Reading a minibinder interface on a PEP-utilising enzyme mobile domain

The target is a protein containing a PEP-utilising enzyme mobile domain, and the sequence used here may be just one domain of the full protein.

Target sequence: MPRQKIILKGIRASYGLVEGKVVVIRTIKEFSKMKNGRILVAPITSPPWILVMRKAIAIVTDKGGMLSHPAIVCREFGIPAVVGTQNATRLLKDGMYIIVDGNQGKIYAKRQSSY

The site is a helical patch where hydrophobic side chains lie beside positively charged ones. A 73-residue minibinder faces it with two helices.

Starting binder: NVPGFDREAAAAAAVGILLRMEADGADVDEAERLAIRAVVAASEGDARRYYRLLRRLRRVYERSLRRHPRRRQ

On the target, Ile28, Pro48, Ile50 and Leu51 offer nonpolar surface, while Lys29, Arg54 and Lys55 supply the charge. All the structures and binding effects described here come from computation, not from measurement. Each step mutates the parent, meaning the best binder so far.

Problem: On the binder's second helix, Val39 rests against target Ile28 and Leu51, and Glu44 touches target Lys29 and forms a salt bridge with it. What would you expect from Val39Phe with Glu44Gln?

Solution: Expect weaker binding, with no reliable bound structure. The ring may crowd the hydrophobic patch, and glutamine lacks the charge for a salt bridge, but the two effects cannot be separated. The starting binder remains the parent.

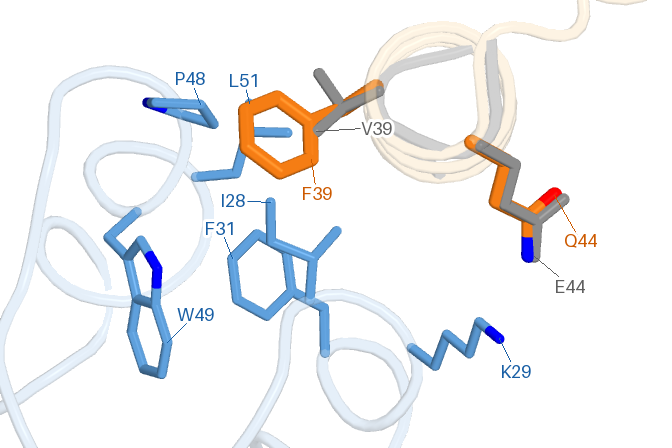
Val39Phe and Glu44Gln laid onto the parent's pose, with old side chains gray, new ones orange, and target Ile28, Lys29, Pro48 and Leu51 among the blue residues. The close-ups each come from a single predicted structure, whose polar contacts are dashed; the text follows the consensus of the predictions, so the two can differ.

Problem: Leu18, on the binder's first helix, leans on target Arg54. If we introduce Leu18Val, does binding go down?

Solution: No, predicted binding goes up. Val18 contacts target Leu51 instead, and binder Ile36 gains a contact with target Phe31. The shorter side chain has a fully nonpolar partner and may let both helices settle more comfortably. This variant becomes the parent.

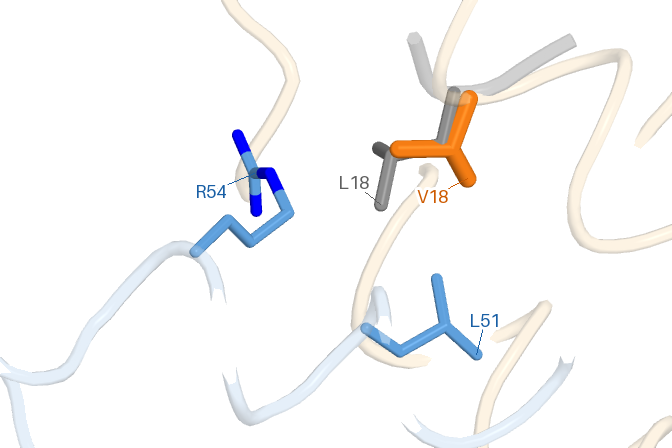
Leu18Val beside target Leu51 and Arg54.

Problem: Glu32, on the binder's second helix, forms salt bridges with target Arg54 and Lys55 and also lies against that lysine. What is the expected affinity change for Glu32Asp?

Solution: A predicted increase. Asp32 keeps both salt bridges while giving up the packing against Lys55. Aspartate is one methylene shorter, so it may hold the same charge pairs with less flexibility to lose on binding. The parent now carries Val18 and Asp32.

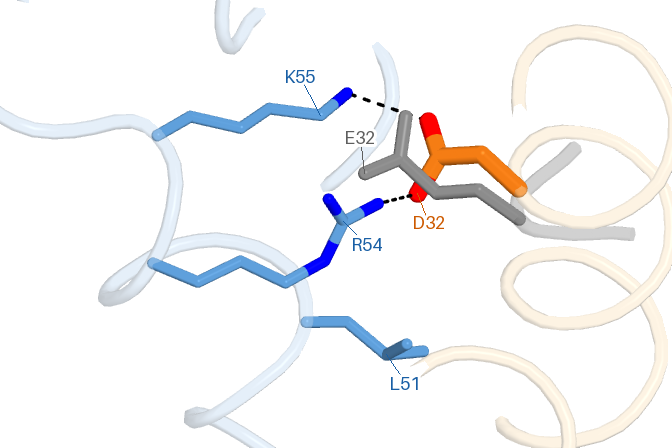
Glu32Asp with target Leu51, Arg54 and Lys55.

Problem: Binder Val18 now sits against target Leu51. What would you expect if Val18Tyr were applied?

Solution: Expect much weaker binding. The variant cannot be placed on the target with confidence, probably because a rigid phenol ring needs more room than this position offers. Val18 stays.

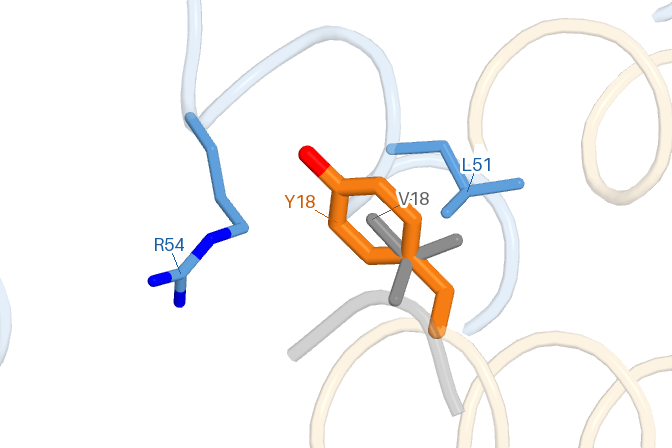
Val18Tyr near target Leu51 and Arg54.

Problem: Binder Val18 touches target Leu51, while Val40, on the second helix, meets target Ile28 and Lys29. If we introduce Val18Leu and Val40Ala, does binding go down?

Solution: Yes, it is predicted to drop. Leu18 reaches target Leu51 and Arg54, Ala40 only grazes Ile28, and binder Glu44 loses its salt bridge to Lys29. Leucine has already fared worse than valine at 18, and alanine probably leaves too little packing at 40, so both may contribute. Neither is kept.

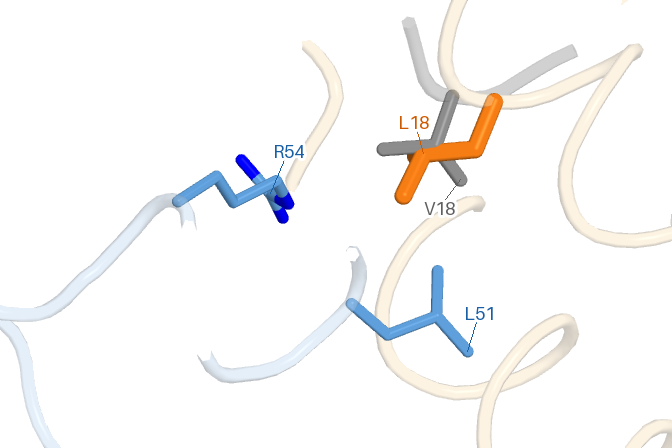
Val18Leu with target Leu51 and Arg54.

Problem: Leu19, on the binder's first helix, contacts target Ile50. What is the expected affinity change for Leu19Ile?

Solution: None to speak of in the prediction. Ile19 meets the same target residue, which suggests that this contact accepts either branching pattern in a hydrophobic side chain of this size. With nothing gained, the parent keeps Leu19.

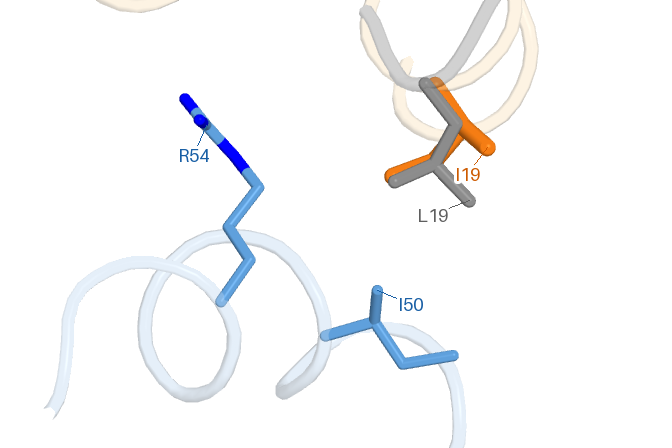
Leu19Ile beside target Ile50 and Arg54.

Problem: Binder Asp32 pairs with target Arg54 and Lys55, and Ala35, a turn along the same helix, lies against target Leu51. What would you expect from Asp32Leu with Ala35Thr?

Solution: Expect far weaker binding, and no dependable model of the complex. Leucine cannot form salt bridges, and threonine puts a branched, partly polar group against a hydrophobic partner. Either could account for the loss, and the parent is unchanged.

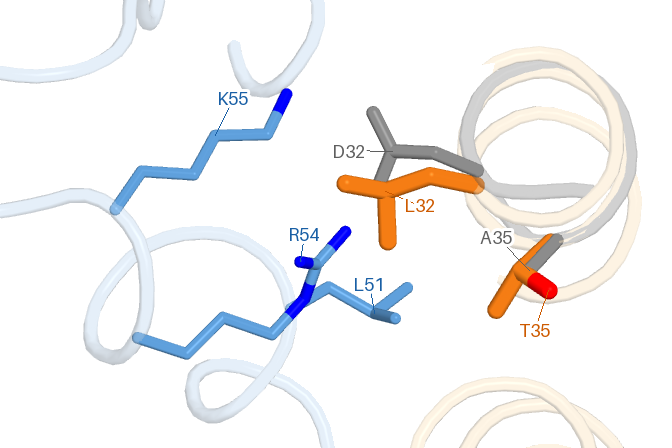
Asp32Leu and Ala35Thr laid onto the parent's pose, with target Leu51, Arg54 and Lys55.

Problem: Binder Val18 meets target Leu51 with a short, branched side chain. If we introduce Val18Met, does binding go down?

Solution: Yes, modelled binding drops. Met18 touches target Leu51 and Arg54. Elsewhere, binder Ile36 picks up Leu51, while binder Val15 loses the contact with target Ile50 that it has in the parent. The flexible chain seems to fit at the price of shifting its neighbours, and valine is retained.

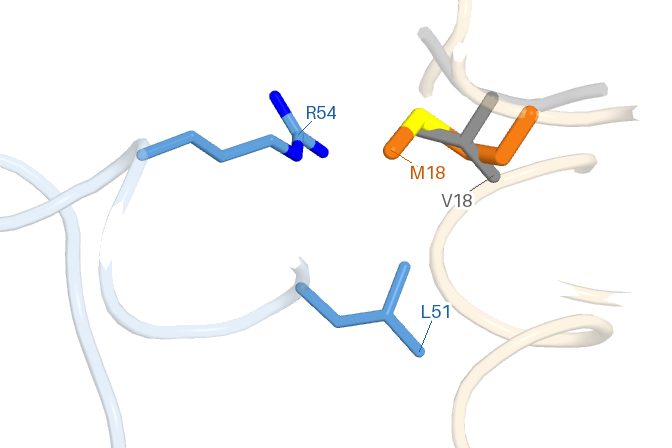
Val18Met next to target Leu51 and Arg54.

Problem: Ser43, on the binder's second helix, only brushes target Ile28. What is the expected affinity change for Ser43Tyr?

Solution: A predicted decrease. Tyr43 lies against target Ile28 and Pro48, but binder Ala11 loses its own contact with that proline. The ring may make its contacts by displacing the first helix, so a local gain can cost the interface as a whole. Ser43 stays.

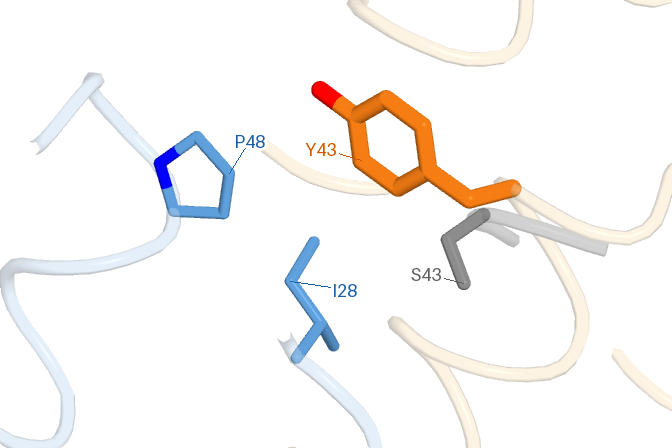
Ser43Tyr with target Ile28 and Pro48.

Problem: On the binder's first helix, Val15 spans target Pro48, Ile50 and Leu51, and Val18 shares Leu51. What would you expect from Val15Ile with Val18Leu?

Solution: Expect weaker binding. Ile15 misses Ile50, and Leu18 trades Leu51 for target Arg54. Binder Ala11, Ala35 and Val39 also lose target Pro48, Leu51 and Ile28, respectively. The added bulk may prop the binder away from the surface, though isoleucine's share of the effect is unknown. Both valines remain.

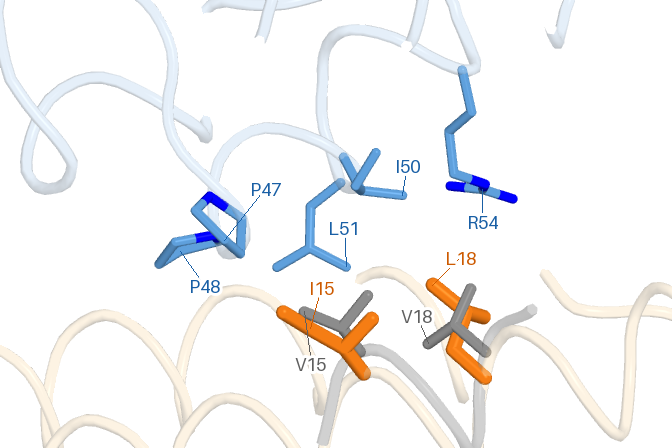
Val15Ile and Val18Leu among target Pro47, Pro48, Ile50, Leu51 and Arg54.

Problem: Binder Val18 contacts target Leu51, and binder Val40 contacts target Ile28 and Lys29. If we introduce Val18Phe and Val40Arg, does binding go down?

Solution: Yes, predicted binding falls steeply, and no trustworthy bound arrangement emerges. Phenylalanine may crowd position 18 as tyrosine appears to, while arginine brings a positive charge close to Lys29. This step cannot tell those causes apart, and the parent stands.

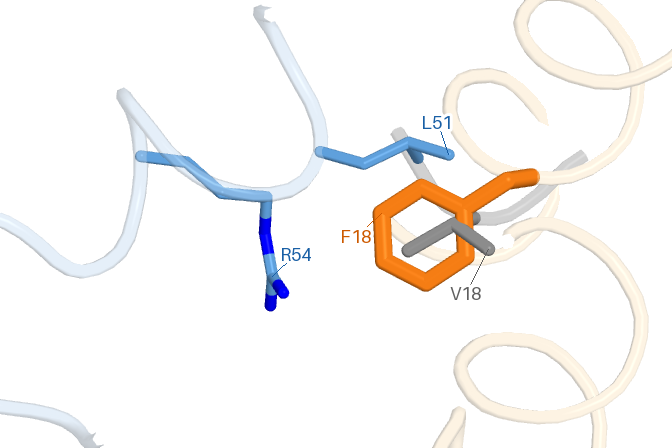
Val18Phe beside target Leu51 and Arg54.

Problem: Binder Val40 lies across target Ile28 and Lys29, and binder Glu44 both touches that lysine and pairs with its charge. What is the expected affinity change for Val40Phe with Glu44Tyr?

Solution: A large predicted decrease. Phe40 still reaches both target residues, but Tyr44 finds no lasting partner. The missing salt bridge is a plausible cause, although the ring at 40 could also fit poorly despite its contacts. Neither mutation is carried forward.

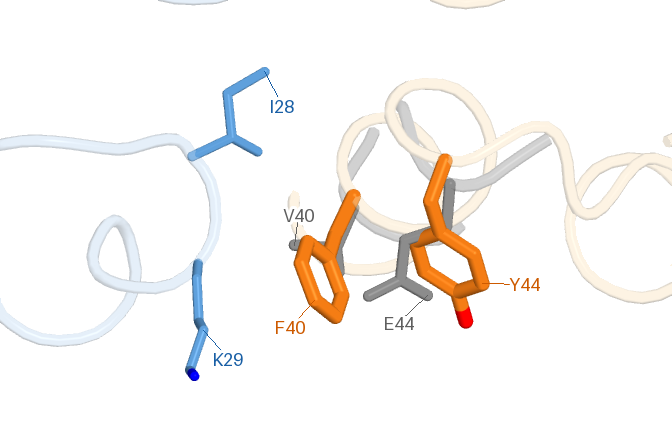
Val40Phe and Glu44Tyr with target Ile28 and Lys29.

Problem: In the parent, Val18 rests on target Leu51. What would you expect if Val18Trp were applied?

Solution: Expect much weaker binding, with the binder's placement left uncertain. Tryptophan offers plenty of hydrophobic surface, so the likely obstacle is shape: longer aliphatic chains cost something here, and rigid rings cost far more. The parent keeps valine.

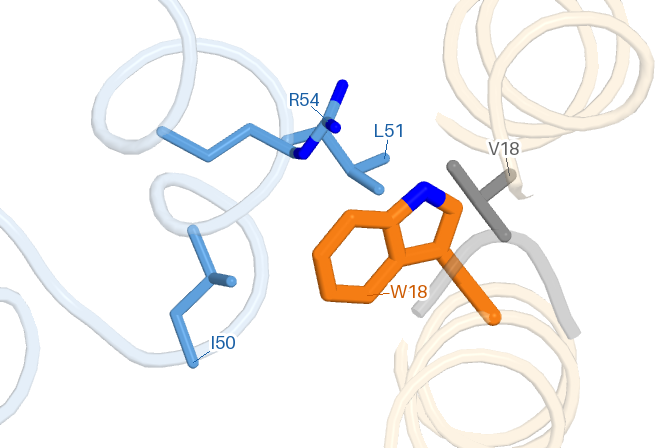
Val18Trp near target Ile50, Leu51 and Arg54.

Problem: Binder Ala35 presents its methyl group to target Leu51. If we introduce Ala35Ile, does binding go down?

Solution: Yes, computed binding drops sharply, and the complex has no reliable structure. Isoleucine is chemically a good match for leucine, which points to space as the trouble. An interface alanine can mark a spot where a helix passes too close for anything larger. Ala35 stays.

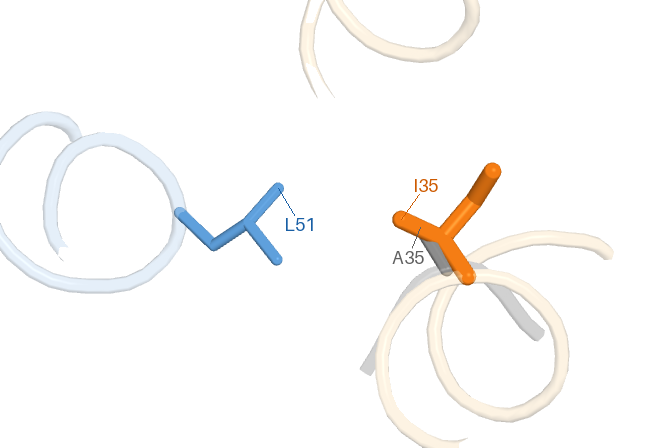
Ala35Ile opposite target Leu51.

Problem: Binder Ser43 makes only glancing contact with target Ile28. What is the expected affinity change for Ser43Ile?

Solution: A large predicted decrease. Ile43 settles against Ile28, and binder Glu22 adds packing against target Arg54, so the contacts do not explain the loss. Nor does size alone, since the larger tyrosine costs less. The parent retains serine.

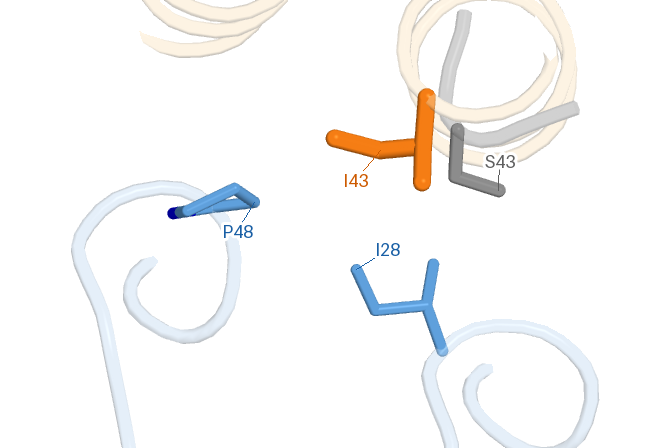
Ser43Ile beside target Ile28 and Pro48.

Problem: Binder Ser43 skims target Ile28, and its neighbour Glu44 lies against target Lys29 in a salt bridge. What would you expect from Ser43Leu with Glu44Arg?

Solution: Expect far weaker binding, with no convincing placement on the target. Arginine probably turns attraction to Lys29 into repulsion. However, both other replacements for Ser43 are unfavorable on their own, so the charge reversal cannot take all the blame. The parent is unchanged.

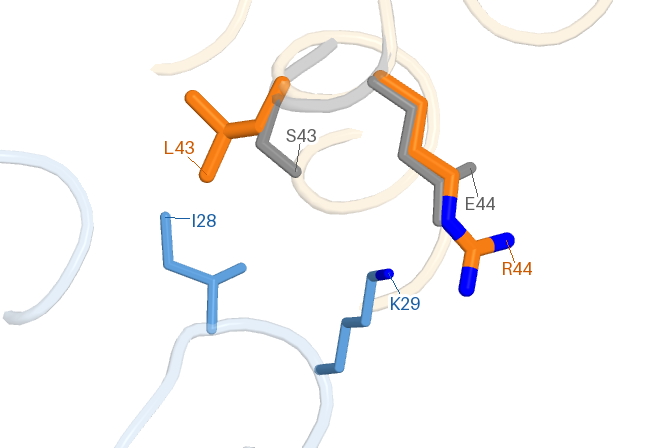
Ser43Leu and Glu44Arg laid onto the parent's pose, with target Ile28 and Lys29.

Problem: Binder Ala35 sits against target Leu51. If we introduce Ala35Gln, does binding go down?

Solution: Yes, it is predicted to drop a long way, and the bound structure is uncertain. Glutamine is flexible and polar where isoleucine is branched and hydrophobic, yet both fare badly. Their shared feature is extra size, which supports the idea of a tight space. Alanine remains.

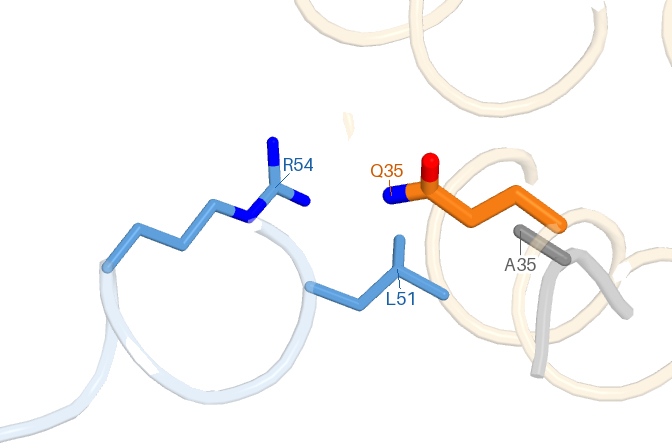
Ala35Gln with target Leu51 and Arg54.

Problem: Ala13, on the binder's first helix, makes no consistent contact with the target, while binder Val40 meets target Ile28 and Lys29. What is the expected affinity change for Ala13Glu with Val40Ile?

Solution: A predicted increase. Ile40 keeps both partners, and Glu13 has no regular partner on the target. Binder Glu22 gains packing against target Arg54, while binder Glu44 stops packing against Lys29 but keeps the salt bridge. Isoleucine may fill the space better, and glutamate may help through long-range attraction to the positive site, but neither is tested alone. Both enter the parent.

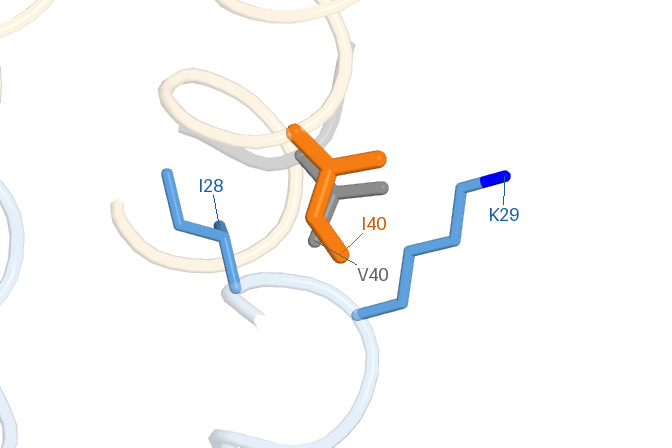
Val40Ile beside target Ile28 and Lys29.

Problem: Ala11, on the binder's first helix, touches target Pro48. What would you expect if Ala11Lys were applied?

Solution: Expect much weaker binding. Lys11 still touches Pro48, so the contacts alone give no explanation. One possibility is that a long, positive side chain is awkward against a nonpolar ring in an already positive site. Ala11 is kept.

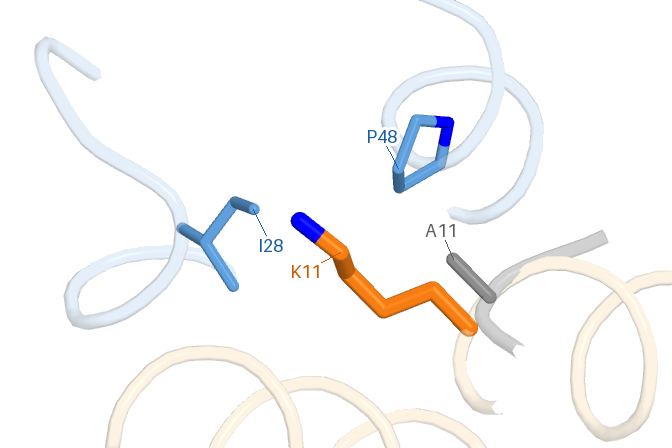
Ala11Lys near target Ile28 and Pro48.

The best design overall carries Ala13Glu, Leu18Val, Glu32Asp and Val40Ile. It is predicted to bind far better than the starting binder, and its interface is modelled with confidence.

Final binder: NVPGFDREAAAAEAVGIVLRMEADGADVDEADRLAIRAVIAASEGDARRYYRLLRRLRRVYERSLRRHPRRRQ

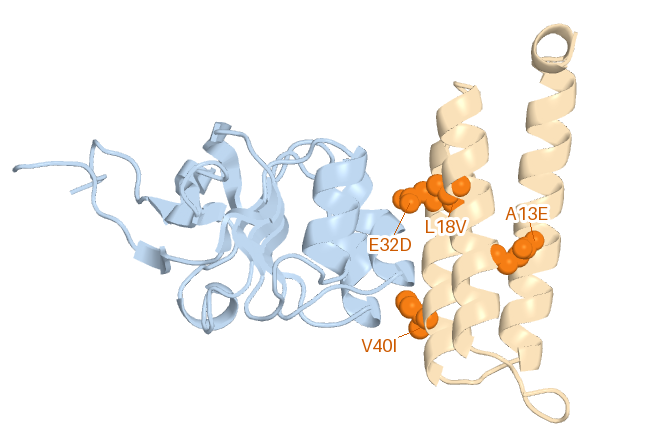
The whole final complex, with the target pale blue, the binder pale orange, and side chains that differ from the start as orange spheres.

For this target, the predictions favor compact hydrophobic side chains gathered around its Leu51, which binder Val15, Val18, Ala35 and Val39 all touch. Valine is the best of the residues tried at 18, and alanine the best at 35. Around that core, binder Ala11 meets target Pro48, binder Ile36 meets target Phe31, and either leucine or isoleucine at 19 covers target Ile50. A branched aliphatic residue at 40 suits target Ile28 and Lys29, though isoleucine's advantage is seen only alongside Glu13.

The predictions also favor acidic residues flanking the core. Binder Glu22 pairs with target Arg54, Asp32 with target Arg54 and Lys55, and Glu44 with target Lys29, and the shorter acid is preferred at 32. Every variant that removes the charge at 32 or 44 fares worse, although each carries a second mutation.

They disfavor long or aromatic side chains at binder position 18, larger residues at 35, lysine at 11, and bulky hydrophobic replacements for Ser43. Several of those add contacts and still lower predicted binding, so the favored binder is one with modest side chains where its helices come closest to the target, and negative charges facing the target's lysines and arginine.